# A nanobody against a TfoX N-terminal domain

A methionine flanked by phenylalanines marks the hydrophobic site on this target, a TfoX N-terminal domain-containing protein from Actinomycetes. All structures here are models, and every effect on binding is computed from them rather than measured.

Target sequence: MYDEALAARLQERLGPDVTSKRMFGGLVFLRAGRIVAGVYGPDLLIRVGKADRDAALTRPGTRPFTMGQQKTAAFVLAEPAGIDEWFPR

Starting nanobody: QVQLVESGGGLVQAGGSLRLSCAASGRTSSVYGMGWFRRAPGKEREFVATIHLLFELPFYTDSVKGRFTISRDHAKNTVSLQMNSLRPEDTAVYYCAASVRQTLKMRLEDVDYWGQGTRVTVSA

Structure prediction before any mutation:
Amino acid sequence: MYDEALAARLQERLGPDVTSKRMFGGLVFLRAGRIVAGVYGPDLLIRVGKADRDAALTRPGTRPFTMGQQKTAAFVLAEPAGIDEWFPR
Amino acid sequence: QVQLVESGGGLVQAGGSLRLSCAASGRTSSVYGMGWFRRAPGKEREFVATIHLLFELPFYTDSVKGRFTISRDHAKNTVSLQMNSLRPEDTAVYYCAASVRQTLKMRLEDVDYWGQGTRVTVSA
Repeated sequence: MYDEALAARLQERLGPDVTSKRMFGGLVFLRAGRIVAGVYGPDLLIRVGKADRDAALTRPGTRPFTMGQQKTAAFVLAEPAGIDEWFPR
Repeated sequence: QVQLVESGGGLVQAGGSLRLSCAASGRTSSVYGMGWFRRAPGKEREFVATIHLLFELPFYTDSVKGRFTISRDHAKNTVSLQMNSLRPEDTAVYYCAASVRQTLKMRLEDVDYWGQGTRVTVSA
């Protein structure tokens, strides 16, 4: 289950050139075959890239995205309140 | 339908390297995992390495960790296995595998599509 209203807000911010793909617990948006962002449960899922992941994790409301016991190298989770800072209009 | 075509097998001396490649075509947007399984003579297919395609998470069997690296090329819809420090026990037919299942680590029972296999022979 993921927050569908948040997903609609995120899709609006990303624009029309993304496609979506359901995943367990979430919905992800792809551009050119790669995830750019999504929603996982109640939170934003964000591709920040490997080089920027540690810096991104210092932001308030941001935490590592893990699948099982595996930390992803390029993704973080962020609280919905951060949507304007991550995805400006 | 998804079609998988492997390449890169061959004969190599122990300690050497090979790079296997697997090109996927067809309905590739339905695929969540890709990777490699192998079958040594007289044995069942065993997991070698897989990659979760959405989050680019690699998984390896213990005997190949540190020696093998799985990677993905988004532009060409290919998955590669770099095999370094090869040993005679790595001798097998290596099969590319793909799954449409939403599992994190692709297991043998999750495989929906197989390639034809490519032979790797590692001589002492």

Numbering runs sequentially along each chain, not by an antibody scheme. Residues belong to the nanobody unless marked as the target's. Each candidate is compared with the parent sequence, the best design so far, and its replacements carry forward only where stated.

## CDR2 and the hydrophobic patch

Q: S29 makes a backbone hydrogen bond with target K21, L54 touches target K21 and I35, and F55 nestles among target M23, I35, L45, F65, M67 and F75. What does S29D/L54I/F55Y do?

A: The candidate is predicted to bind far worse, and no reliable pose emerges. A new charge, altered branching and a hydroxyl arrive together, so their effects cannot be separated.

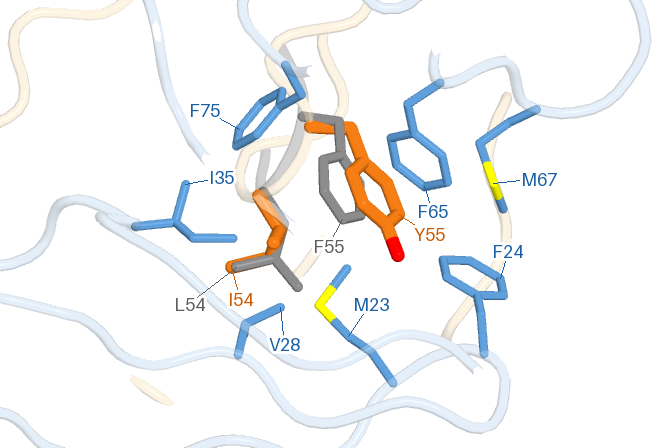
F55Y and L54I near target M23, I35 and F65, with old side chains gray, new ones orange and target residues blue. These views use one predicted model apiece and draw its polar contacts as dashes; a bond that most other predictions lack is treated as absent in the text.

Q: V31 grazes target K21, F55 occupies the patch, and L104 rests on target M67. How does V31A/F55P/L104F fare?

A: It scores far below the parent sequence, with an uncertain pose. Proline may both vacate the patch and distort CDR2, though the other replacements could contribute.

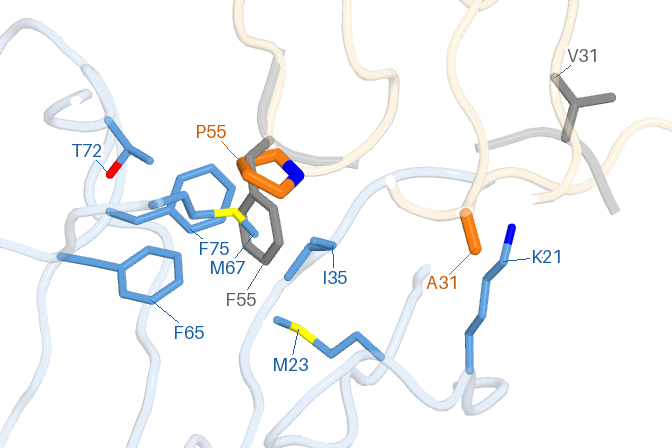
F55P and V31A overlaid on the earlier pose, near target K21, M23 and F65.

Q: F55Y alone adds a hydroxyl to the ring lying against target M23, F65 and F75. What follows?

A: Predicted binding is far worse, and the nanobody cannot be placed reliably. This replacement suffices for a large loss, probably because burying a hydroxyl among nonpolar side chains is costly.

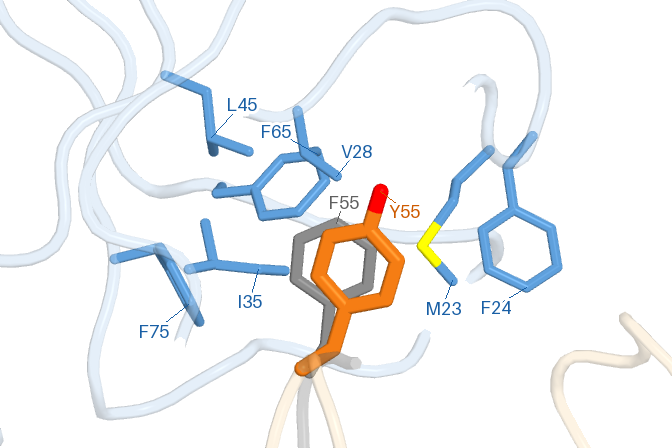
F55Y among target M23, I35, F65 and F75.

Q: S29 and Y32 meet target K21, Y32 also hydrogen-bonds to the target R22 backbone, and F55 covers the patch. What about S29N/Y32S/F55S?

A: This candidate scores far below the parent sequence and lacks a dependable pose. Trading aromatic rings for small polar serines likely removes much of the packing surface.

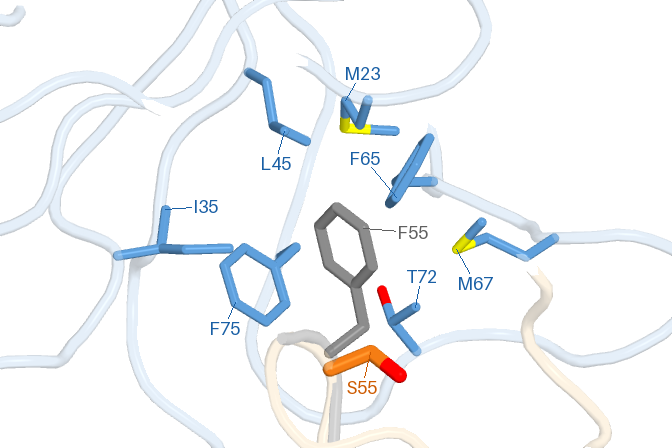
F55S overlaid on the earlier pose, near target M23, F65 and F75.

## CDR1, CDR3 and the surroundings of the patch

Q: S29, in CDR1, has its backbone hydrogen bond with target K21. What does S29N do alone?

A: It scores about the same. Asparagine keeps the bond, as expected if the side chain matters little to it.

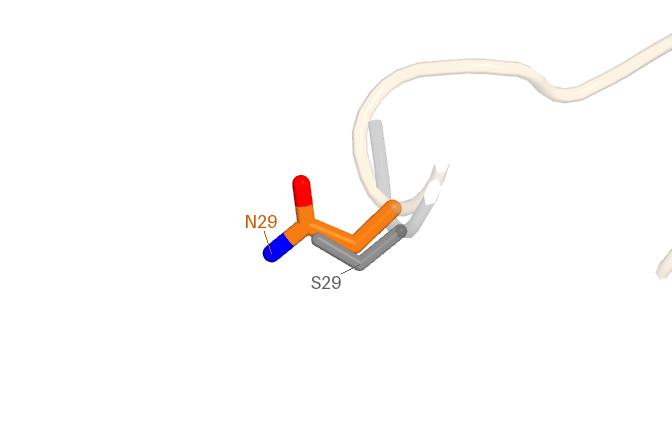
S29N, with no target residue near enough to draw.

Q: F59 lies against target Q70 and L104 against target M67, while Q102 touches target M23 and hydrogen-bonds to the target F24 backbone. How does F59N/Q102W/L104W compare?

A: It is predicted to bind far worse, with no trustworthy pose. The tryptophans may crowd the site while asparagine gives up aromatic packing.

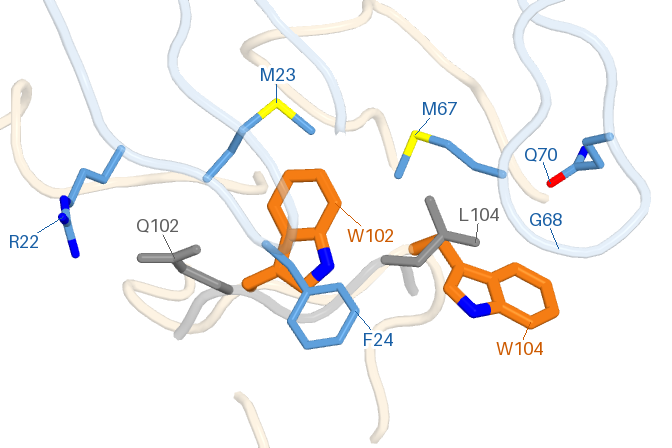
Q102W and L104W near target M23, F24 and M67.

Q: F55D puts a carboxylate where the ring meets the target's methionines and phenylalanines. What happens?

A: The candidate scores far below the parent sequence, and its placement is unresolved. Aspartate would presumably have to shed water without gaining a charged partner.

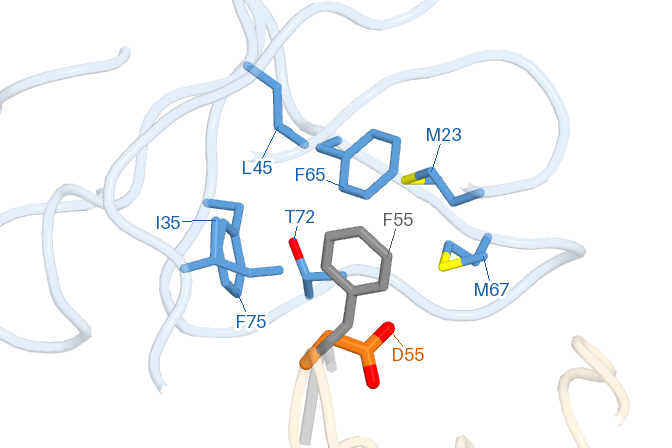
F55D overlaid on the earlier pose, near target M23, F65 and M67.

Q: L57 contacts target M67, Q70 and T72, P58 brushes target Q70, and Q102 engages target M23 and F24. What comes of L57I/P58T/Q102M?

A: It is predicted to bind worse. I57 keeps only target Q70, T58 has no lasting contact, and M102 touches target M23 without the hydrogen bond. E56 also loses its salt bridge to target R47. New contacts from V31, H74 and L104 apparently fail to compensate.

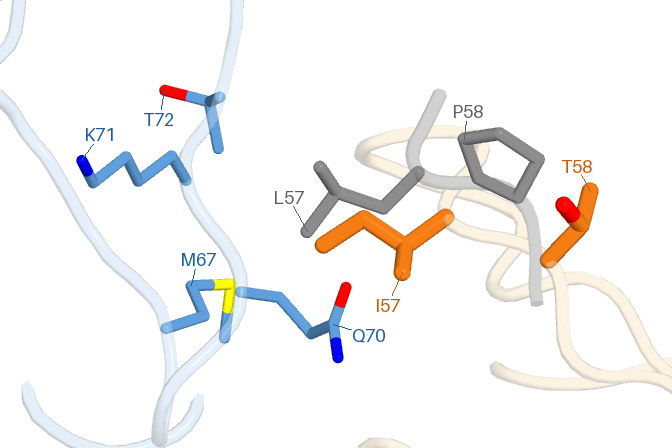
L57I and P58T beside target M67, Q70 and T72.

Q: Q102V shortens the side chain that reaches target M23 and the target F24 backbone. Where does it score?

A: It scores below the parent sequence. Valine holds neither contact, probably lacking both the reach and the polar tip.

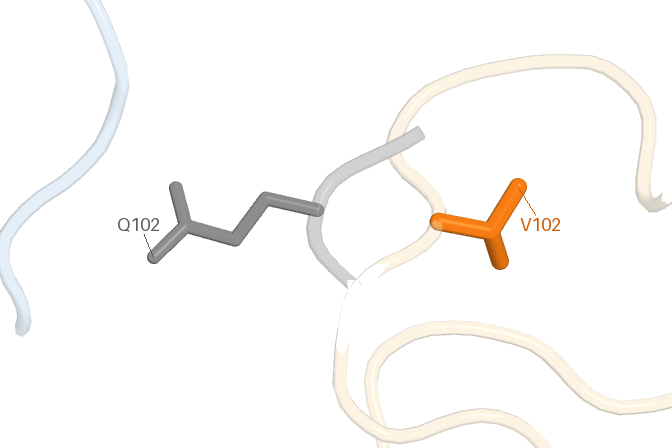
Q102V, with the old binder overlaid on the new pose and no target residue near enough to draw.

Q: F55 fills the patch, L57 meets target M67, Q70 and T72, and Q102 meets target M23 and F24. What does F55L/L57I/Q102M do?

A: Predicted binding is far worse, without a reliable pose. L57I and Q102M already appeared in a poorer candidate, and shrinking F55 may compound their effect, but none is isolated.

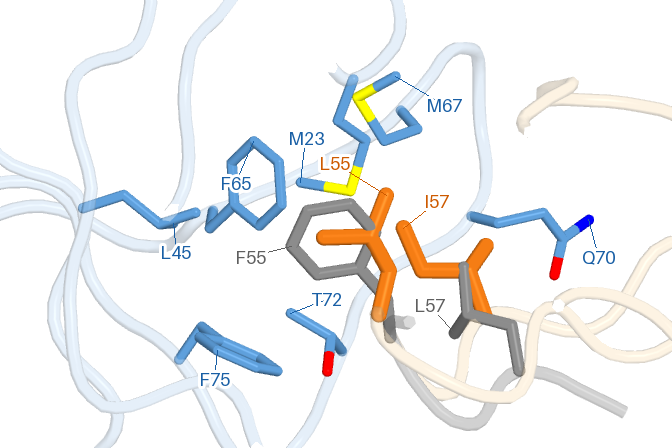
F55L and L57I near target M23, F65, M67 and Q70.

## The CDR3 loop and its CDR2 neighbours

Q: V100, T103 and M106 make no persistent contact with the target. How does V100T/T103I/M106A fare?

A: It scores below the parent sequence. The new residues make none either, so contacts do not explain the loss. A change in loop shape is possible.

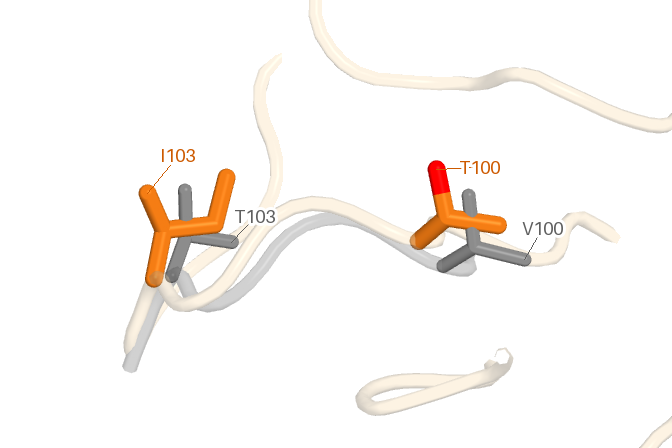
V100T and T103I, with no target residue near enough to draw.

Q: L57 rests on target M67, Q70 and T72, Q102 engages target M23 and F24, and M106 has no steady target partner. What about L57I/Q102E/M106V?

A: It is predicted to bind far better and becomes the parent sequence. I57 keeps leucine's contacts, E102 only skims target R22 and F24, and V106 still has no steady partner. Elsewhere, Y32 gains packing against target M23, H52 against target F24, and L54 against target L30, while S29 loses its bond and F55 leaves target L45. The nanobody seems to settle differently on the patch. Glutamate may suit the positive charge of target R22, but no single replacement can take the credit.

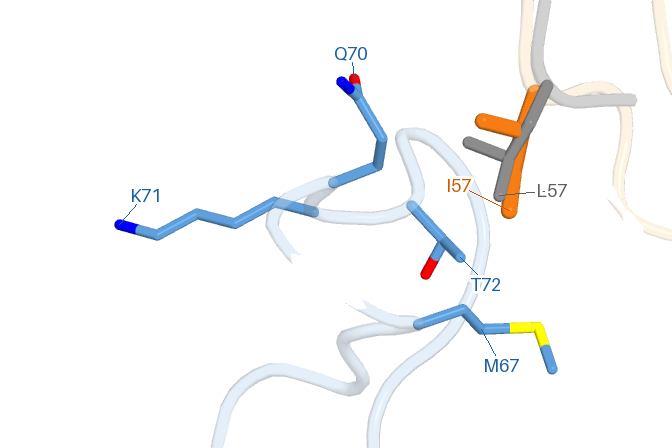
L57I beside target M67, Q70 and T72.

## The patch and its polar rim

Q: F55 sits in the patch, E56 forms salt bridges with target R34 and R47, and L104 touches target F24 and M67. What follows from F55R/E56Y/L104A?

A: The candidate scores far below the parent sequence, with no dependable pose. Burying a charge, removing the salt bridges and trimming a hydrophobic contact could each contribute.

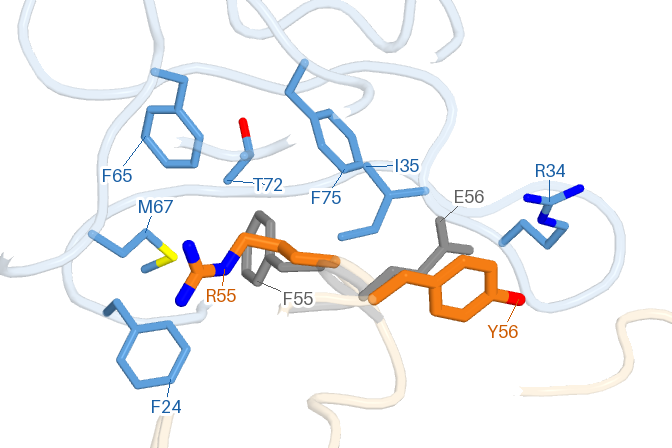
F55R and E56Y overlaid on the earlier pose, near target R34, I35 and F65.

Q: S30 has no lasting target contact, F55 touches target M23, F24, I35, F65, M67 and F75, and T103 grazes target F24. How does S30D/F55L/T103N compare?

A: It scores about level, and the parent sequence stays. L55 retains target M23, F65 and F75, D30 brushes target K21, and N103 still grazes target F24. S29, Y32 and L54 regain contacts with target K21 or R22, while Y32, L54 and I57 lose some hydrophobic packing. Leucine thus seems tolerable in this setting, perhaps because rim contacts offset its smaller surface.

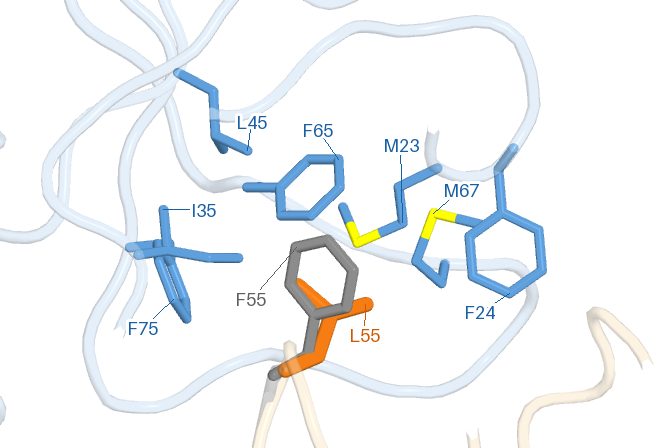
F55L among target M23, F24, F65 and F75.

Q: I57 lies against target M67, Q70 and T72. What does restoring leucine with I57L do?

A: The candidate scores above the parent sequence and replaces it. L57 touches the same residues, P58 gains a backbone hydrogen bond with target Q70, and F59 loses its contact there. Leucine branches farther from the backbone, which may let the loop fit more comfortably. The earlier gain therefore probably came from Q102E, M106V or both.

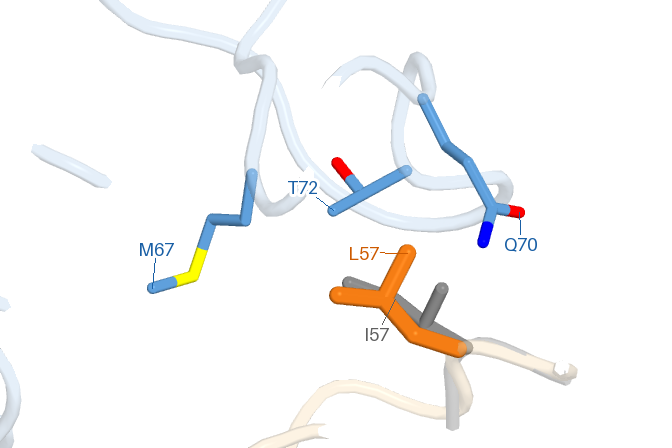
I57L beside target M67, Q70 and T72.

Q: T103 lightly touches target F24. What happens when T103S removes its methyl group?

A: Predicted binding is essentially unchanged, and the replacement is not kept. Serine still brushes target F24, suggesting that the methyl matters little, although F55 loses contact with target F75.

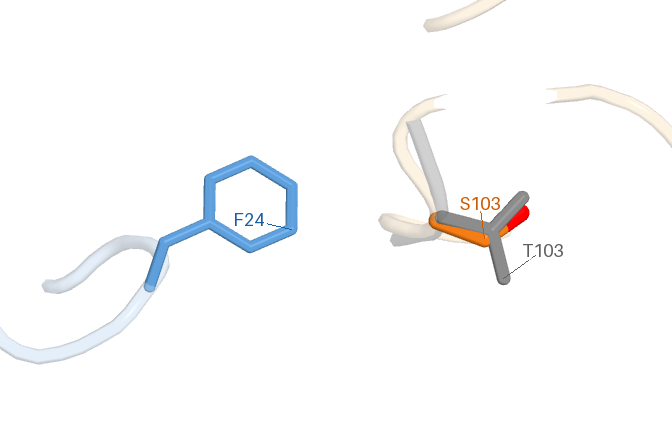
T103S beside target F24.

## The whole interface

The best design carries Q102E/M106V. It is predicted to bind far better than the starting nanobody, with a confidently modelled interface.

Final sequence: QVQLVESGGGLVQAGGSLRLSCAASGRTSSVYGMGWFRRAPGKEREFVATIHLLFELPFYTDSVKGRFTISRDHAKNTVSLQMNSLRPEDTAVYYCAASVRETLKVRLEDVDYWGQGTRVTVSA

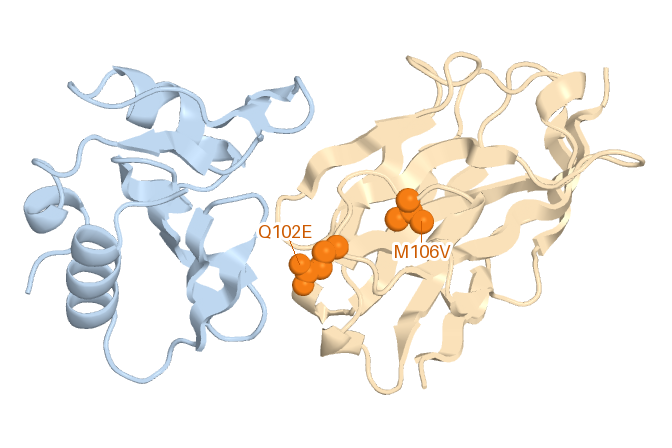
The final complex, with the target pale blue, the nanobody pale orange and side chains that differ from the start as orange spheres.

The predictions favor a hydrophobic CDR2 centred on F55, against target M23, F24, I35, F65, M67 and F75. Leucine flanks it at 54 and is preferred over isoleucine at 57, while Y32, H52 and L104 extend the packing. At the rim, acidic E56 pairs with target R34 and R47, and P58 and framework H74 add hydrogen bonds. In CDR3, the predictions favor glutamate at 102 together with valine at 106, despite little direct contact.

They disfavor valine at 102 and, above all, polar or charged side chains at 55, even tyrosine. Leucine there is tolerated in only one of the combinations tried, leaving phenylalanine the best-supported choice.